The surface that this 64-residue minibinder covered on the ribonuclease VapC from Novosphingobium was mostly helical: a patch of aromatic and leucine side chains, bordered by arginines, an aspartate and stretches of loop. None of the binders was made or tested, and all structures and binding effects are computed predictions.

Target sequence: MIVVDASLAVKWYLREALTFKALDILYEHGGGIIVPDLFVSEVTGALVRRANIDKARRPDSEIAIARFMGLFETDALTAIRSAPETLTRAAALAMDLGHPLKDCIYLALAMERECPLVTADAKFAVKAREVWEAVRVLGA

Starting binder: MGLTKEEIEKIEAIVKGELHGDPEAVREFFKKILERLEDEGAPDEVYMFVQDKYIEWIVRINQQ

The binder engaged this surface mainly through its second and third helices. Each variant was built on the best design so far, the incumbent, and judged against it.

With Y47F, affinity for the target was predicted to stay put. In the binder's third helix, Phe47 lay against target Arg15 and Thr19 just as the tyrosine had, suggesting that the hydroxyl added little. The starting design remained the incumbent.

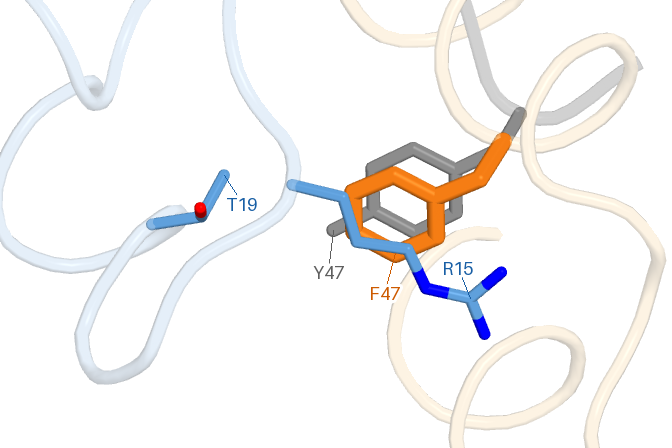
Y47F beside target Arg15 and Thr19, with the old side chain gray, the new one orange and target residues blue. The close-ups each come from a single predicted structure, whose polar contacts are dashed; some don't hold up in repeat predictions, and the text doesn't count them.

E45D, also in the third helix, left predicted binding as it was and was not kept. Neither acid made a lasting contact with the target, so shortening the side chain presumably had little to disturb.

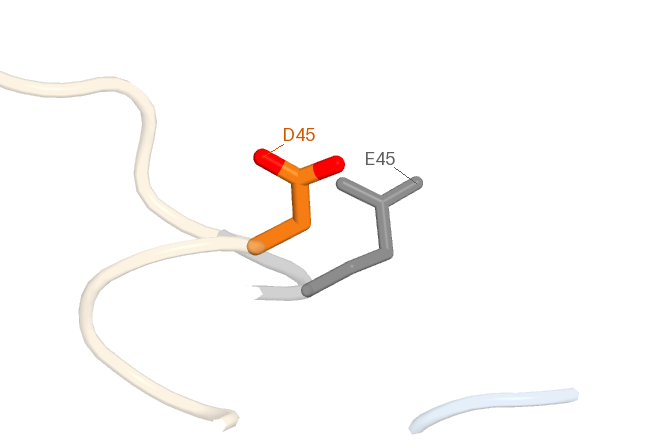
E45D, with no target residue near enough to be drawn.

Next came Q51F, and the prediction was a large loss of binding. From the third helix, Gln51 had hydrogen-bonded to the backbone of target Lys11, Trp12 and Leu14. Phenylalanine still touched target Trp12 and Tyr13 and reached Leu23, but its ring cannot replace an amide's hydrogen bonds. Their loss probably drove the decline, along with lost packing elsewhere on target Thr19 and Phe20. Gln51 stayed.

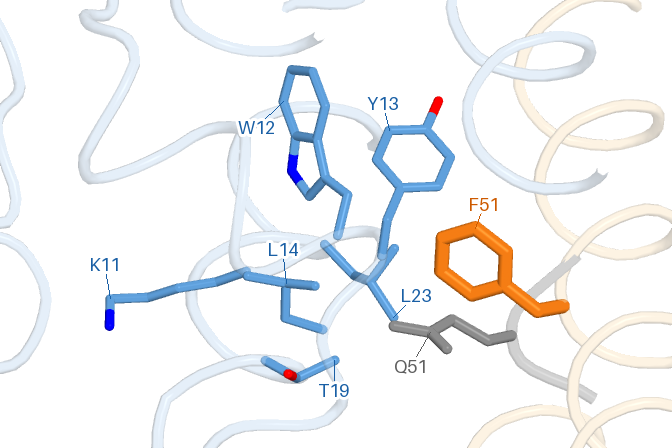
Q51F among target Lys11, Trp12, Tyr13, Leu14 and Leu23.

The computed effect of R27K/I55V, judged against the incumbent, was neutral. In the second helix, Lys27 preserved the salt bridge to target Asp24 and the contact with Tyr27, but left Phe20. In the third, the smaller Val55 kept target Tyr13 and Leu26 while giving up Trp12 and Leu23. Binder Lys31 formed a new bridge to Asp24, which may have compensated. Neither mutation was retained.

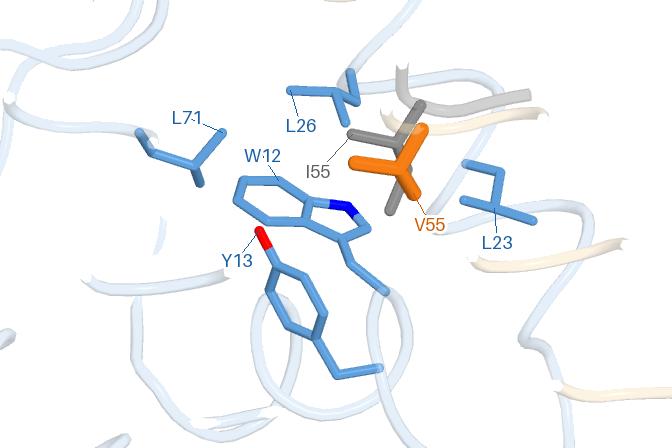
I55V facing target Trp12, Tyr13, Leu23 and Leu26.

N62H rendered the binder more potent in the predictions. Near the end of the third helix, Asn62 had simply rested against target Gly30. Histidine kept that contact and added hydrogen bonds to the backbone of target Tyr27 and Gly30, plausibly fastening the helix end. This variant became the incumbent.

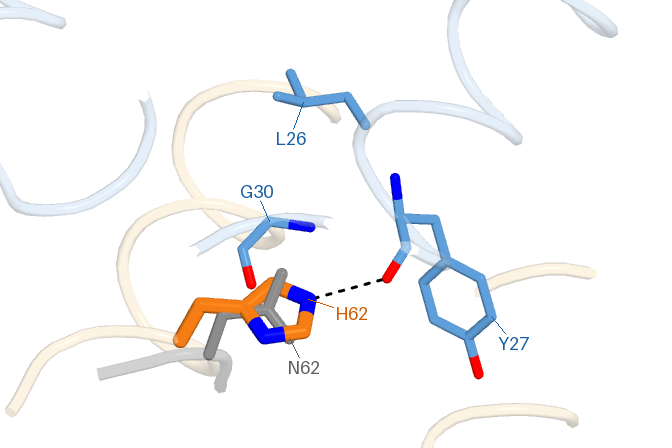
N62H next to target Leu26, Tyr27 and Gly30.

The binder with A42G was a predicted match for the incumbent and did not replace it. This loop residue hydrogen-bonded to target Arg15 through backbone atoms, an interaction that needs no methyl group and persisted with glycine.

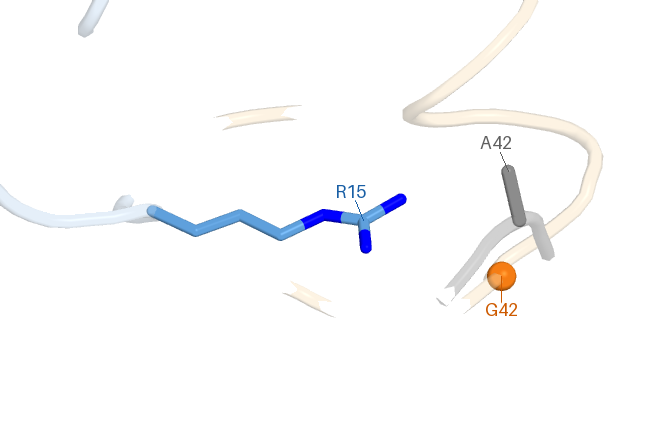
A42G alongside target Arg15.

With K31E/W57L, affinity was expected to fall sharply. Glu31 in the second helix still lay against target Phe20, but Leu57 in the third lost the tryptophan's hold on target Tyr27, and binder Leu34 came off Phe20. The cost could reflect lost aromatic packing, a new negative charge in the vicinity of target Asp24, or both. The pair was discarded.

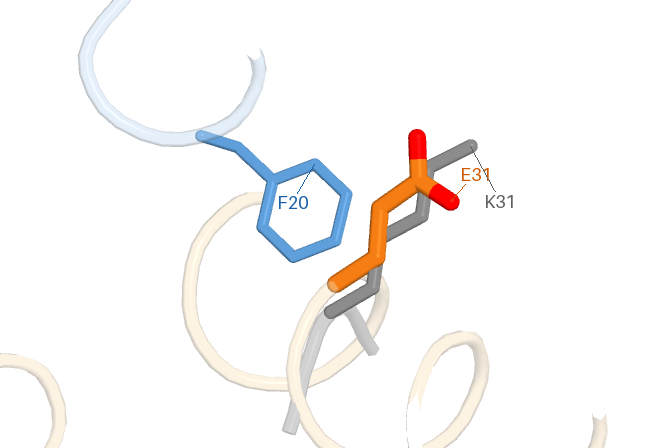
K31E against target Phe20.

E24R/H62F weakened modelled binding and was dropped. Position 24, in the second helix, only grazed target Tyr27 with either side chain. Phe62 made contact with target Leu26, Gly30 and Ala76 but forfeited the histidine's hydrogen bonds to the backbone. That fits a preference for a polar ring here, although the charge reversal at 24 may have contributed.

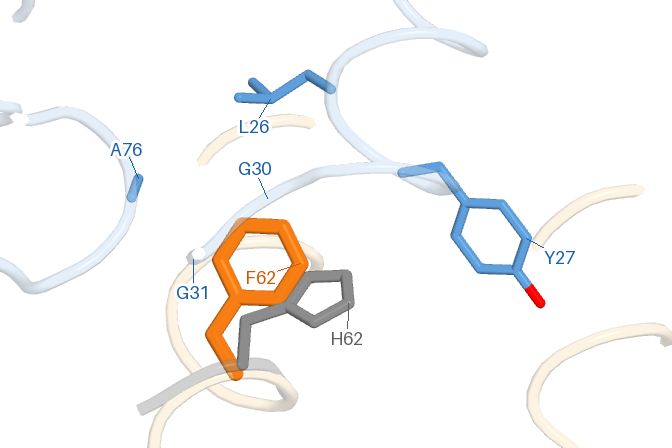
H62F near target Leu26, Tyr27, Gly30 and Ala76.

For L34M, the prediction was essentially unchanged binding. The flexible methionine kept the leucine's contact from the second helix to target Phe20 and extended to Leu23. The extra reach brought no evident benefit, and Leu34 stayed.

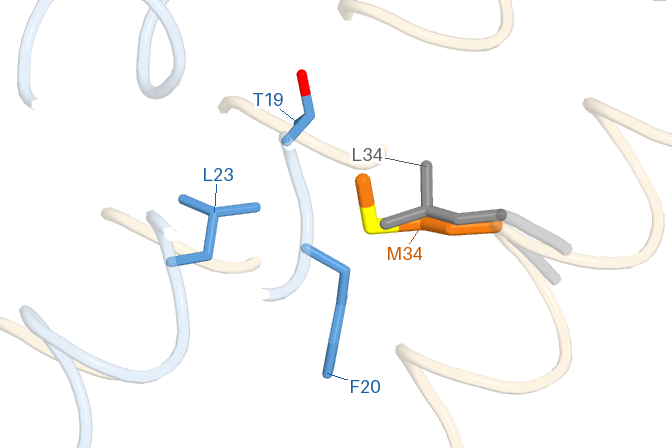
L34M beside target Thr19, Phe20 and Leu23.

The predicted effect of Q64K was neutral, and the incumbent stood. Neither glutamine nor lysine settled against the target from the binder's C-terminus, so the added charge apparently found no steady partner.

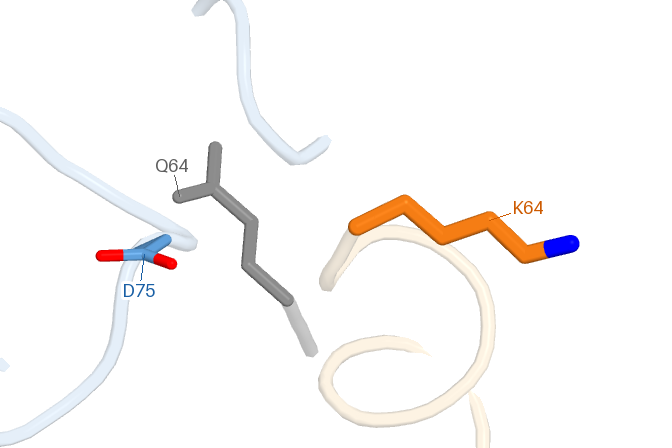
Q64K with target Asp75.

F49D/E56D made the binder more potent by computed affinity. Neither third-helix position had held a steady target contact, and Asp49 still had none. Asp56, however, formed a salt bridge with target Arg67, which also gained a backbone hydrogen bond with binder Asp52. Elsewhere, binder Glu24 gained a hydrogen bond to target Tyr27, while some packing was lost, including that of binder Ile55 on target Tyr13. Engaging Arg67 is a plausible explanation, but no variant separated the two mutations. Both joined His62 in the new incumbent.

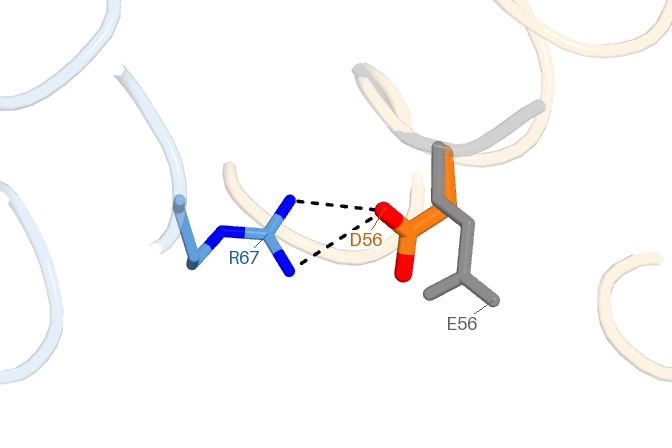
E56D and target Arg67.

The binder with L34Y/V59M was predicted to be weaker than the incumbent and was set aside. Tyr34 added target Leu23 to its Phe20 contact, as methionine had done harmlessly. In the third helix, Met59 traded target Thr74 for Leu71 and Ala76. Meanwhile, binder Glu38 lost its salt bridge to target Arg15, and binder Gln51 its hydrogen bond to target Leu14. Either larger side chain may have shifted how the binder sat.

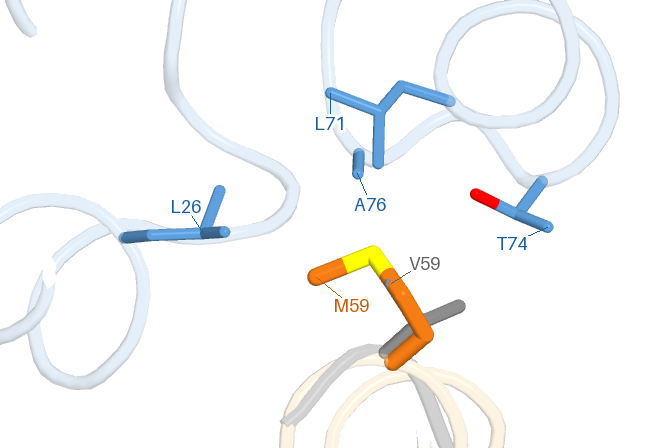
V59M among target Leu26, Leu71, Thr74 and Ala76.

With Q63S, affinity was expected to hold steady. This residue in the binder's tail merely exchanged a glancing contact with target Thr74 for one with Asp75, probably too slight to matter in either case. The mutation was not adopted.

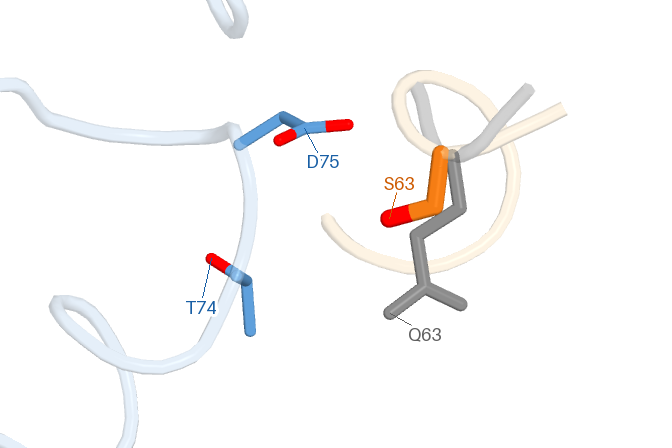
Q63S near target Thr74 and Asp75.

E38D/D52G left modelled binding about the same and was not carried forward. In the second helix, the shorter Asp38 still paired with target Arg15. In the third, Gly52 surrendered the aspartate's salt bridge, hydrogen bond and packing with target Arg67. Binder Asp56 may have sufficed there, or new contacts, such as a backbone hydrogen bond between binder Leu37 and target Arg15, may have offset the loss.

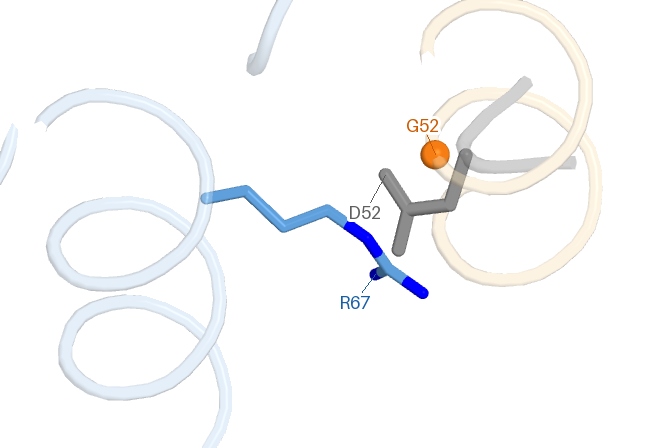
D52G beside target Arg67.

For R27T/I55L, the prediction was reduced binding. Short, uncharged Thr27 kept target Tyr27 but lost Phe20 and the Asp24 salt bridge, while Leu55 kept target Trp12 and Leu23 and swapped Leu26 for Tyr13. Binder Lys31 took up a bridge to Asp24, as in the neutral R27K/I55V. That comparison suggests a positive charge at 27 mattered, though the different shapes at 55 could also explain it. The incumbent stood.

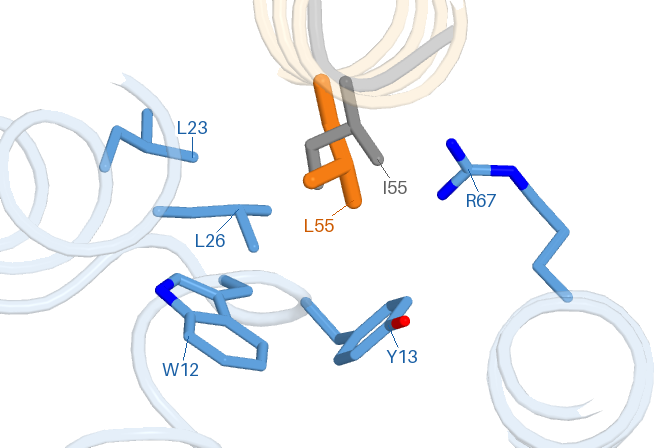
I55L facing target Trp12, Tyr13, Leu23 and Leu26.

The computed effect of Y54K on binding was a reduction, and it was rejected. Tyr54 had lain on target Phe20 and Leu23 from the third helix, whereas lysine scarcely reached them. A charged, flexible chain seems a poor substitute for a ring on this nonpolar patch. Binder Gln51 also lost its hydrogen bonds to target Lys11 and Leu14.

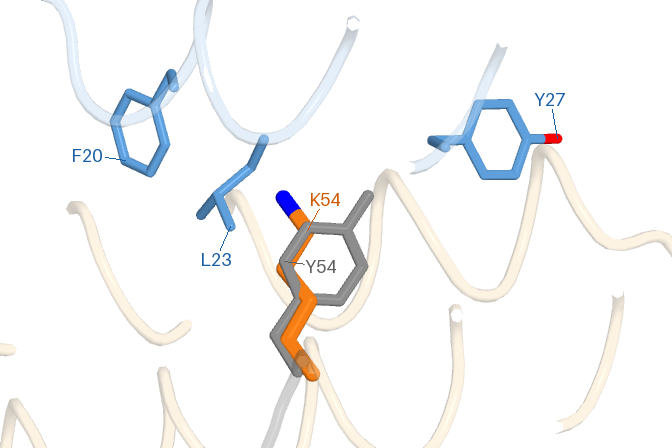
Y54K near target Phe20, Leu23 and Tyr27.

The best design overall carried F49D/E56D/N62H. It was predicted to bind better than the starting design, and its interface was modelled with confidence.

Final binder: MGLTKEEIEKIEAIVKGELHGDPEAVREFFKKILERLEDEGAPDEVYMDVQDKYIDWIVRIHQQ

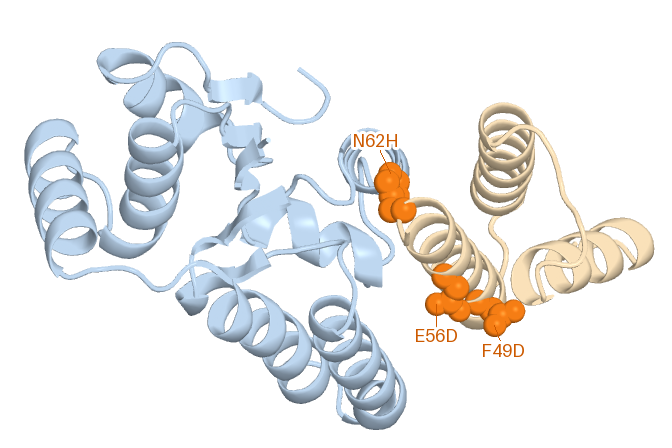
The final complex, with the target pale blue, the binder pale orange and the side chains changed by F49D/E56D/N62H as orange spheres.

On this target, the predictions favored a nonpolar center held by hydrogen bonds to the target's backbone. Binder Gln51 was the clearest anchor, since every variant that lost any of its backbone hydrogen bonds fared worse, and His62 supplied another at target Tyr27. Between them, the favored binder placed an aromatic ring at 54 against target Phe20 and Leu23, branched nonpolar side chains at 55 and 58 against Leu26, and tryptophan at 57 against Tyr27.

Around that center, the predictions favored complementary charges: a positive side chain at binder position 27 for target Asp24, acids at 38 and 44 for target Arg15, and aspartate at 56 for target Arg67, the last tried only alongside Asp49. They argued against replacing the polar anchors with phenylalanine or the ring at 54 with lysine. Paired mutations also counselled caution over an acid at 31, a smaller residue at 57, and added bulk at 34 and 59 together. The mutations tried at binder positions 42, 45, 47, 63 and 64 were tolerated but offered no predicted gain.